# Editing a minibinder along the edge of a dynein light chain

The target was dynein light chain Tctex-type 1 from Guillardia theta, and the starting design was an 86-residue minibinder.

Target sequence: MTRHHSSVVSIFDIGLQTAFDKDQIKTILKECVEETLGQHTYEHSKIGQWINDICEKSTKRLIALSKPFKYVVTCVIVQRNGAGLHTAASCFWDSANDGSASFRWEEKTMYCVAKCFALAI

Starting design: MKKAILEYDGEEFTVYSPVKLDEKSNLVLIDGEILHYGDDEVVFRYSIKDKDTDKDFYIYIYVWFEDGKPQVETKLSNDPDDIPKN

Co-folded model of the target and the binder:
């Protein structure tokens, strides 16, 4: 909570920030979600397979980055039964957690929020 | 896979909320449970042990509605009672 004002802490934090690339992780999440869901609308019989595919693809690509992290990937899908007047603007709240990245995706029948937590080894 | 069915303003929403762990990371999913389940909101908690540190941590997933729109908050915490609020 208190701001750190120490050159030792800053050097350590900069090292961790250099290893953690939030934009790279977000891009991986985006690609996995769009490759899996991008041409589809909600299908009850397929949703389990799609979620597994997103999570497995994401984890595999994250591990391939060869960073000093272990990863937890979550994928929340919210199905919508009616055609709503929703804009692309998102009201999703992310807590301010260092070492996480998320990607939000939506279309007419479903919303998807994929999130990755990177944990130091 | 954890699943919840929510109702908001006469419309049904199905929520799916799995967690995937890095198989080679020594992270073990201990439990997944629904801490709160109302008509228009749900809280999931996944309990995970890191075998390298022998410590537990938790992933909370909170889904609710604001102004007719679904909201999702996902939080990593070391506190088993750090339940998200409305």
């Amino acid at each position: 909570m208190t701001r750190h004002h120490s050159s030792v802490v800053s050097i350590f934090d900069i090292g961790l920030q250099t290893a953690f690339d939030k934009d790279q992780i977000k891009t991986i999440l985006k690609e996995c979600v769009e490759e899996t869901l991008g041409q589809h609308t909600y299908e009850h019989s397929k949703i389990g397979q799609w979620i597994n595919d997103i999570c497995e693809k994401s984890t595999k690509r994250l591990i391939a980055l060869s960073k000093p992290f272990k990863y937890v990937v979550t994928c929340v899908i919210v199905q919508r039964n009616g055609a709503g007047l929703h804009t692309a603007a998102s009201c999703f709240w992310d807590s301010a957690n260092d070492g996480s990245a998320s990607f939000r995706w939506e279309e007419k029948t479903m919303y998807c929020v994929a999130k990755c937590f990177a944990l130091a080894i | 896979m954890k699943k919840a069915i929510l109702e908001y303003d006469g419309e049904e929403f199905t929520v799916y909320s799995p967690v995937k762990l890095d198989e080679k990371s020594n992270l073990v999913l201990i439990d997944g449970e629904i801490l709160h389940y109302g008509d228009d909101e749900v809280v999931f908690r996944y309990s995970i042990k890191d075998k390298d540190t022998d410590k537990d941590f938790y992933i909370y997933i909170y889904v609710w509605f604001e102004d007719g729109k679904p909201q999702v908050e996902t939080k990593l915490s070391n506190d088993p009672d750090d339940i998200p609020k409305n």

The binder laid its second strand along the edge of the target's sheet, with backbone hydrogen bonds from binder Thr14, Tyr16 and Lys20 to target Gln79, Ile77 and Val73. Side chains on that strand also reached a neighboring target helix, at Ile47, Ile51 and Cys55. The binder's fifth and sixth strands covered a hydrophobic sheet face that included target Val72, Val76 and Phe117, while binder Asp50 and Asp52 formed salt bridges with target Lys70.

Every structure and effect reported here comes from computation, not measurement.

## Mutant 1: W64V

Binder Trp64, on the fifth strand, rested against target Trp93. With valine in its place, predicted affinity decreased. Val64 found no lasting partner, and binder Tyr16 lost its side-chain contact with target Ile77. Removing so large a ring may have unsettled how the binder sat.

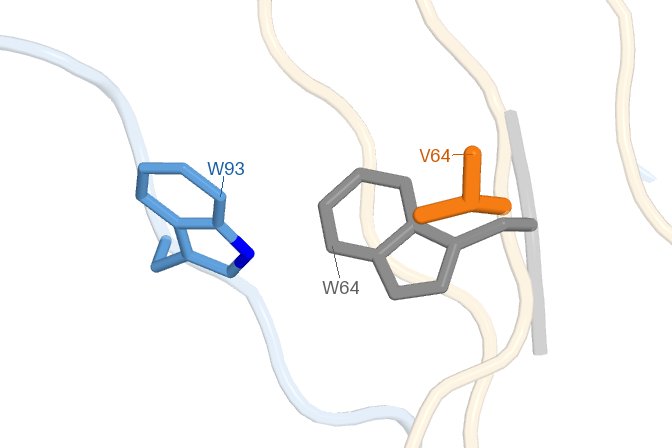
W64V and target Trp93, with the old side chain in gray, the new one in orange and target residues in blue. Only one of the repeated predictions is pictured each time, with dashes for its possible hydrogen bonds; a bond that most other predictions lack is treated as absent in the text.

## Mutant 2: V72I

On the sixth strand, binder Val72 touched target Val76 and Val113. Lengthening it to isoleucine left predicted affinity about level. Ile72 kept both partners and also reached target Val78, so the patch apparently had room for another carbon without rewarding it.

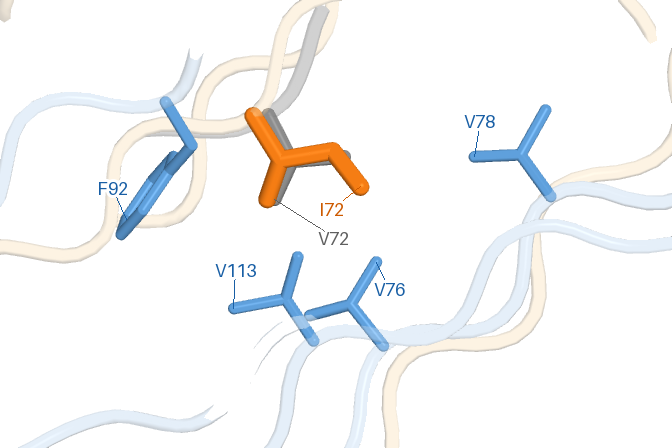
V72I with target Val76, Val78, Phe92 and Val113.

## Mutant 3: W64I

Isoleucine now replaced binder Trp64, the partner of target Trp93. This mutant was predicted to bind worse. Like valine, isoleucine made no stable contact with the target. Yet the Trp93 contact had also vanished in mutant 2 at no apparent cost, so the tryptophan may matter more for the binder's own shape.

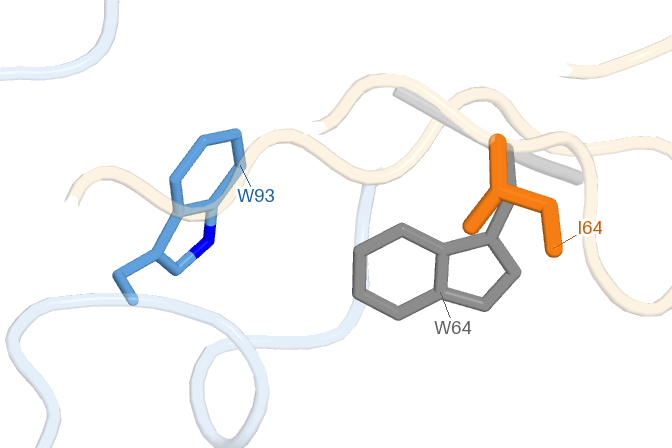
W64I beside target Trp93.

## Mutant 4: S17T

Binder Ser17, midway along the second strand, only grazed target Cys75 and Val76. Changing it to threonine was expected to enhance affinity, and this mutant became the running best.

Thr17 itself merely brushed Cys75, but neighboring binder Pro18 gained a backbone hydrogen bond to that residue and contact with target Cys55. Threonine's branched side chain favors an extended backbone, which may have helped the binder and target strands pair.

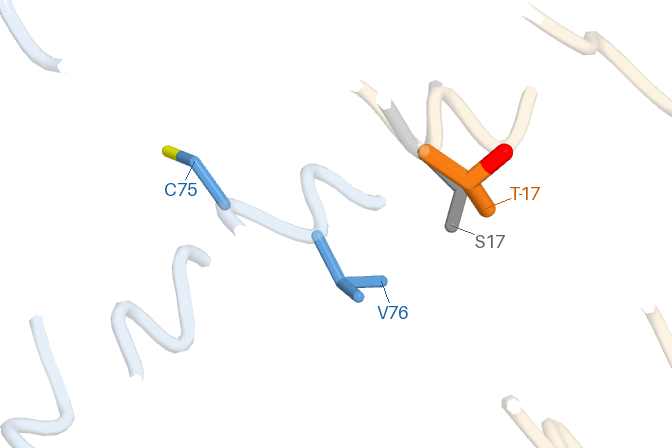
S17T with target Cys75 and Val76.

## Mutant 5: P18L

Next came leucine for binder Pro18, which lay against target Ile51, Cys55 and Cys75. Predicted affinity increased, and P18L joined S17T in the running best.

Leu18 kept the backbone bond to Cys75 and spread across the target helix at Ile51, Asn52 and Cys55, while binder Thr17 settled against target Val76. Proline lacks a backbone NH and fits poorly in most strands, so its removal may have counted as much as the longer reach.

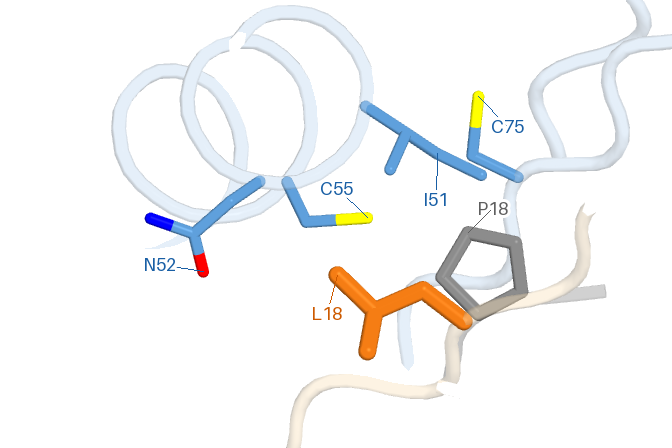
P18L with target Ile51, Asn52, Cys55 and Cys75.

## Mutant 6: S77W

Binder Ser77, on the sixth strand, had no regular partner on the target. Substituting tryptophan was predicted to be harmless. Even this large ring failed to engage the target, which probably explains why it added nothing.

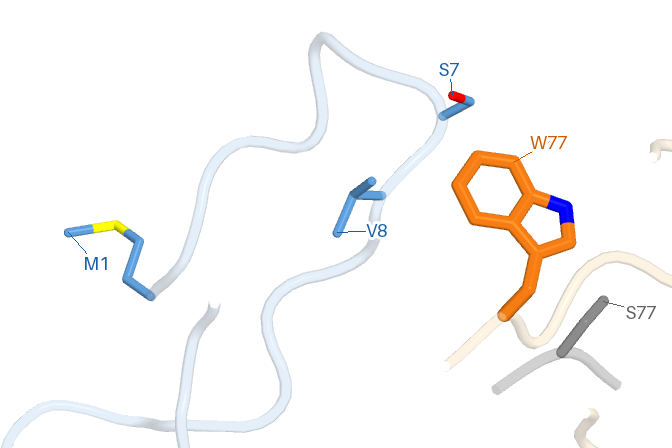
S77W with target Met1, Ser7 and Val8.

## Mutant 7: K55E and T74S

Of these two binder residues, Lys55 on the fifth strand stood clear of the target. Thr74 on the sixth touched target Thr74, Lys115 and Phe117, and its backbone hydrogen-bonded to Lys115. The double mutant was predicted to bind about as well as the running best.

Glu55 stayed unengaged, and Ser74 retained only the hydrogen bond. The threonine's methyl group seemed dispensable, at least in this pairing.

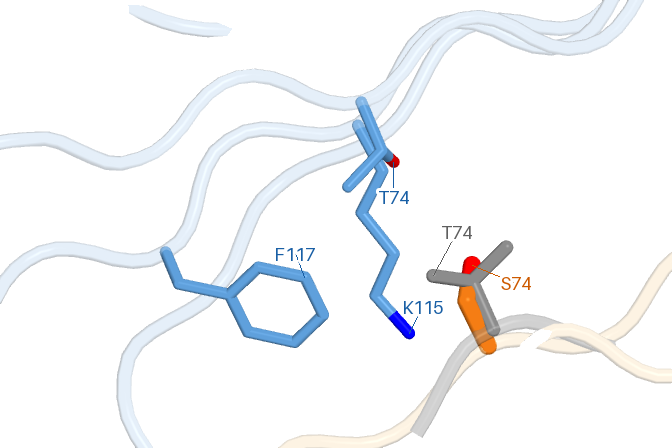
T74S with target Thr74, Lys115 and Phe117.

## Mutant 8: K55E

Here the charge reversal at binder Lys55, which had no partner on the target, was made alone. Predicted affinity hardly moved. Glutamate found no partner either, making it unlikely that the previous mutant's edits had masked each other.

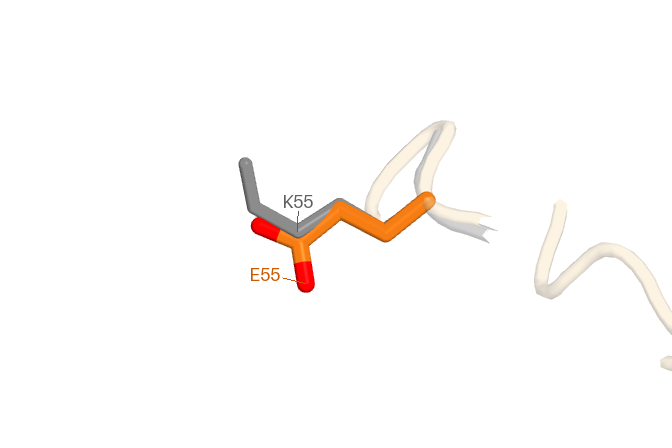
K55E, with the old binder overlaid on the new pose and no target residue near enough to draw.

## Mutant 9: D22V

In the loop after the second strand, binder Asp22 touched target Ile63, Lys70 and Tyr71 and hydrogen-bonded to the Tyr71 backbone. Valine there was expected to leave affinity much the same. It kept the backbone-to-backbone bond and met target Thr59, Ile63 and Tyr71, perhaps offsetting the lost polar contact with nonpolar ones.

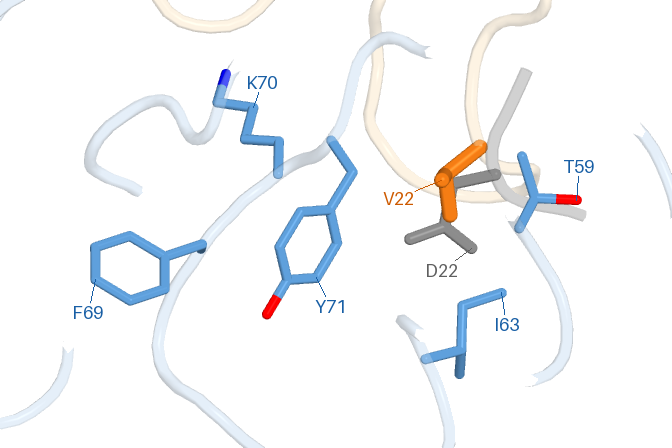
D22V with target Thr59, Ile63, Phe69, Lys70 and Tyr71.

## Mutant 10: L76I

Binder Leu76, on the sixth strand, leaned on target Phe117. Its isomer isoleucine was predicted to bind neither better nor worse. Ile76 held on to Phe117 and added target Leu119, suggesting that the exact shape mattered little here.

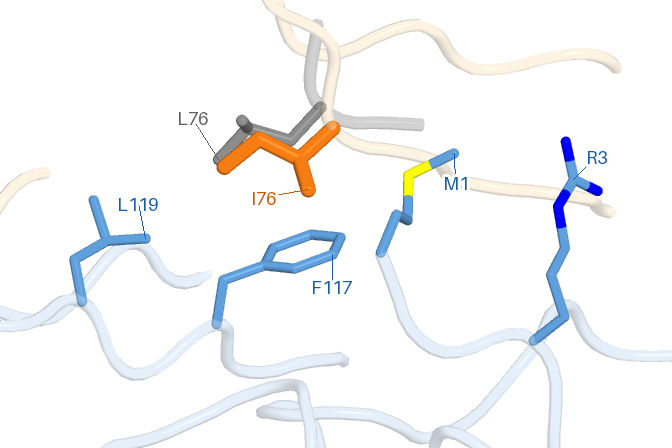
L76I with target Met1, Arg3, Phe117 and Leu119.

## Mutant 11: T14S

Binder Thr14 paired its backbone with target Gln79 and hydrogen-bonded to target Asn81. Trimming it to serine had no clear effect on predicted affinity. Both interactions survived, as one might expect when the backbone and hydroxyl group are preserved.

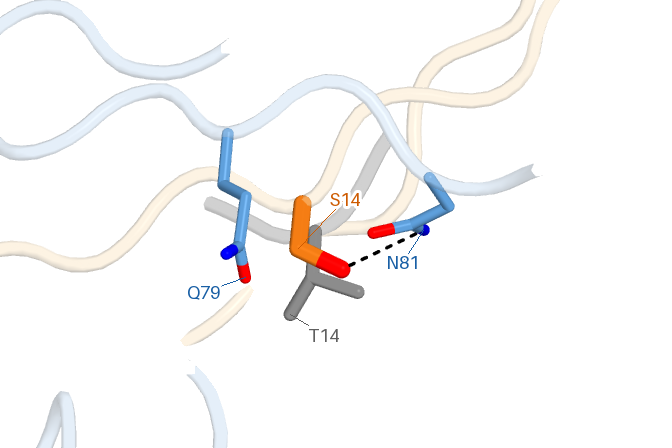
T14S with target Gln79 and Asn81.

## Mutant 12: L21Q

Late in the second strand, binder Leu21 sat against target Val72. An edit to polar glutamine was predicted to be harmless. Gln21 only skimmed target Thr59, Tyr71 and Val72, but binder Ile48 now touched Val72 and may have made up for the leucine.

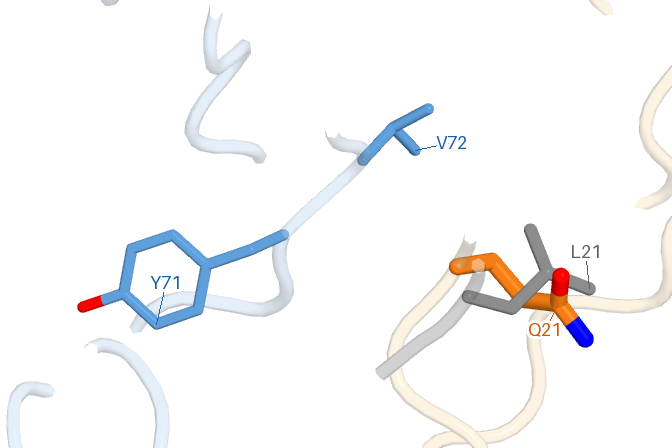
L21Q with target Tyr71 and Val72.

## Mutant 13: L18Q

Glutamine was also tried at binder Leu18, which covered target Ile51, Asn52 and Cys55. Predicted affinity held steady. Gln18 still touched Ile51 and Cys55, hydrogen-bonded to Asn52 and kept the backbone bond to target Cys75. The earlier gain over proline therefore probably reflected a regular backbone or side-chain length more than hydrophobicity.

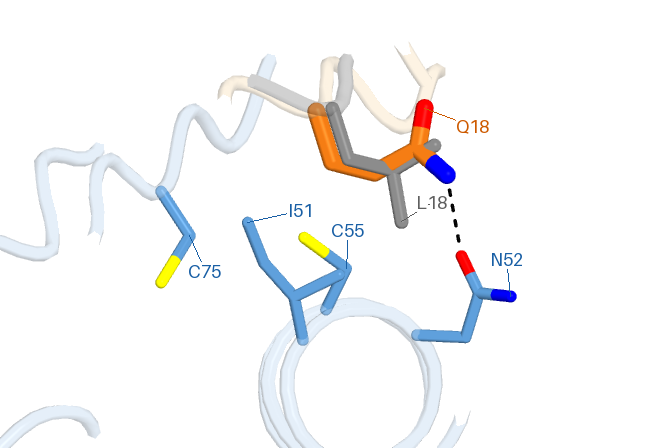
L18Q with target Ile51, Asn52, Cys55 and Cys75.

## Mutant 14: K24D

Binder Lys24 reached from its loop to target Ile63. With the shorter, oppositely charged aspartate, the mutant was predicted to bind about as tightly. Asp24 lost hold of the target, and binder Asp22 slipped from target Lys70, so these peripheral contacts likely contributed little.

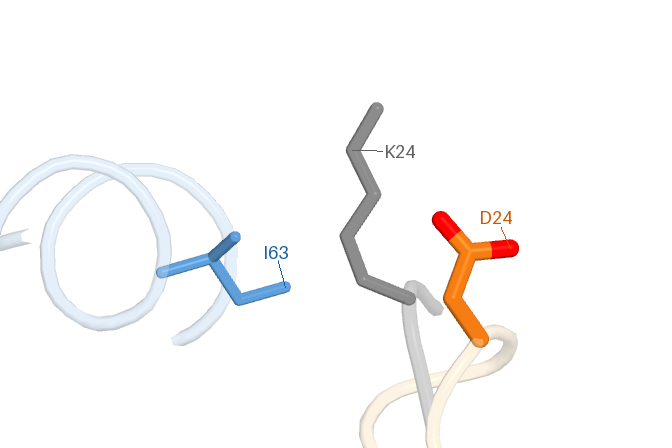
K24D beside target Ile63.

## Mutant 15: L76I and N78Y

This mutant combined isoleucine at binder Leu76, the neighbor of target Phe117, with tyrosine at binder Asn78, a loop residue outside the interface. Together they were expected neither to enhance nor to reduce affinity. Ile76 stayed on Phe117 and Tyr78 gained no consistent partner, so extra bulk here again seemed to go unused.

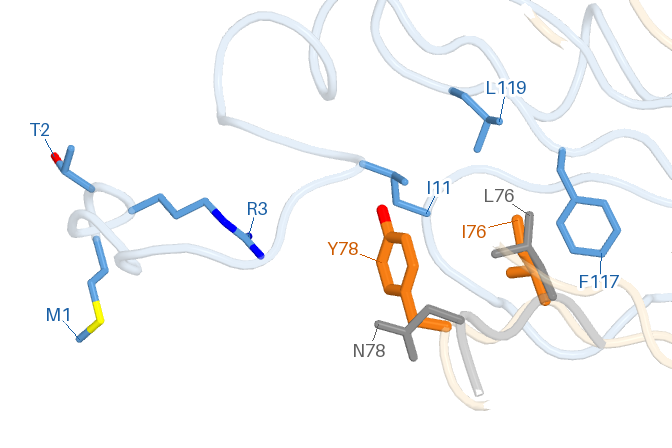
L76I and N78Y with target Met1, Thr2, Arg3, Ile11, Phe117 and Leu119.

## Mutant 16: E12K and F13A

Both edits fell early in the second strand, where binder Glu12 hydrogen-bonded to target Asn81 and binder Phe13 lay across target Val78, Gln79 and Arg80. The pair was predicted to bind more tightly, and both were carried into the running best.

Lys12 made only glancing contact, and Ala13 touched just Gln79. Binder Glu11 traded its salt bridge with Arg80 for a hydrogen bond to Asn81, while binder Thr14 lost its bond to Asn81 and gained another to Gln79. These shifts do not readily explain the improvement. The strand may have seated more comfortably without the ring, but neither edit was tested alone.

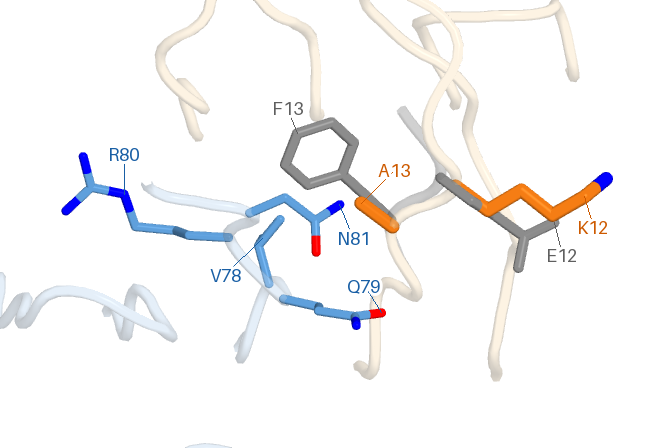
F13A and E12K with target Val78, Gln79, Arg80 and Asn81.

## Mutant 17: K20Y and L76F

Two aromatic residues went in together. One replaced binder Lys20, which touched target Cys55 and Thr59, and the other replaced binder Leu76, next to target Phe117. Predicted affinity was essentially unchanged.

Tyr20 kept the backbone bond to target Val73 and added target Glu56, and Phe76 extended to target Leu119. Binder Asp22, however, lost its backbone bond to target Tyr71, so gains and losses may have balanced.

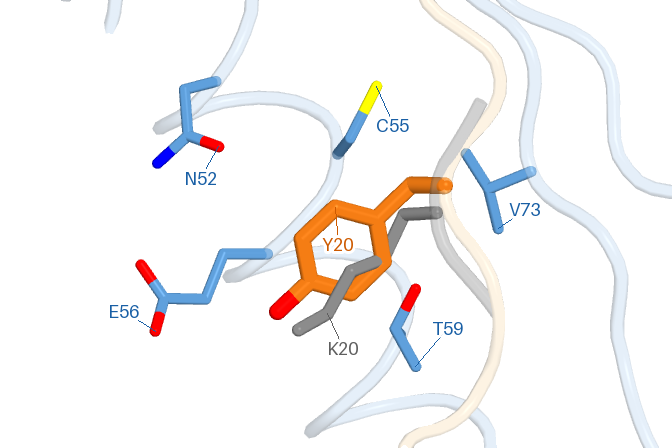
K20Y with target Asn52, Cys55, Glu56, Thr59 and Val73.

## Mutant 18: L76Q

Binder Leu76, still resting on target Phe117, was changed to glutamine. This too was predicted to be harmless. Gln76 stayed against the ring, suggesting that the position was exposed enough to accept a polar side chain.

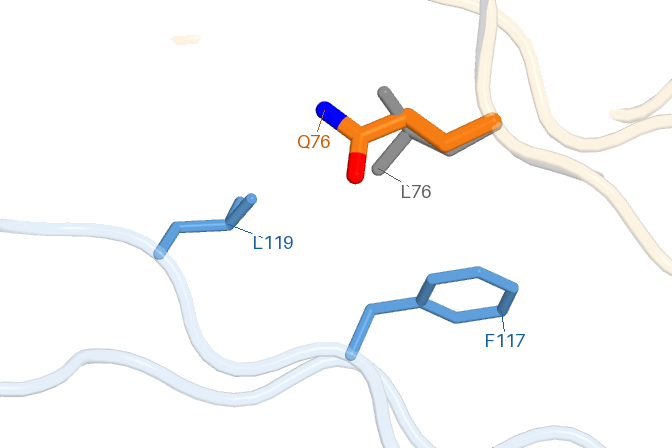
L76Q with target Phe117 and Leu119.

## Mutant 19: D50L

On the fourth strand, binder Asp50 formed a salt bridge with target Lys70. Leucine in its place made little difference to predicted affinity. The bridge disappeared, but Leu50 and binder Phe57 both met target Ile121. That hydrophobic contact may have compensated, and binder Asp52 remained available to pair with the lysine.

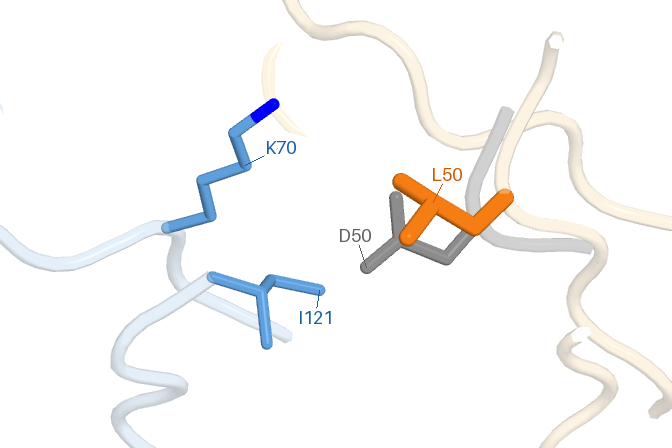
D50L with target Lys70 and Ile121.

## The final design

The best design overall was mutant 16, carrying E12K, F13A, S17T and P18L. It was predicted to bind far better than the starting design, and its interface was modelled with confidence.

Final sequence: MKKAILEYDGEKATVYTLVKLDEKSNLVLIDGEILHYGDDEVVFRYSIKDKDTDKDFYIYIYVWFEDGKPQVETKLSNDPDDIPKN

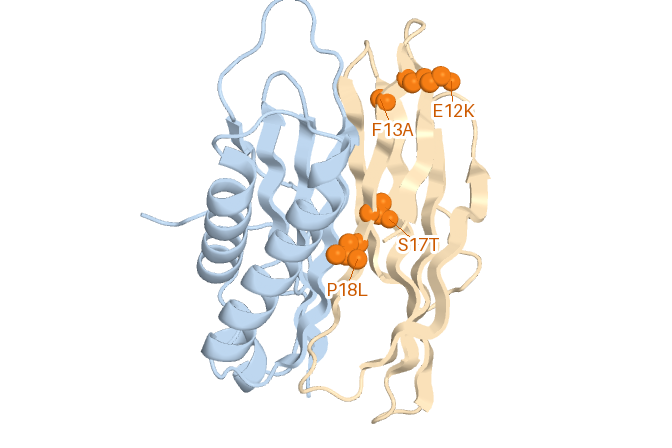
The final complex, with the target in pale blue, the binder in pale orange and side chains that differ from the start as orange spheres.

## What this target wants from a binder

The predictions favor a regular strand running along the target's sheet edge, and every retained edit lay on that strand. The backbones of binder residues 14, 16, 18, 20 and 22 paired with target Gln79, Ile77, Cys75, Val73 and Tyr71. Threonine was preferred to serine at binder position 17. At 18, leucine or glutamine could reach the helix at target Ile51 and Cys55, and proline looks best avoided. Lys12 and Ala13 were favored as a pair.

Binder Tyr16 met target Tyr42 and Ile47, while binder Val15, Val19, Phe57, Ile59, Ile61 and Val72 gave nonpolar cover to the sheet face from target Val72 to Val78 and across to Phe117 and Leu119. Of these binder residues only Val72 was varied, so the case for keeping them rests mainly on their modelled contacts.

The margins were more forgiving. Binder positions 21 and 76 accepted glutamine, 22 and 50 accepted hydrophobic residues, and 24 and 55 tolerated charge reversal, while aromatic rings at 77 and 78 brought no predicted gain. The clearest thing to avoid was replacing binder Trp64 with a smaller branched residue, which lowered predicted affinity even though the tryptophan had no lasting target contact in the final design.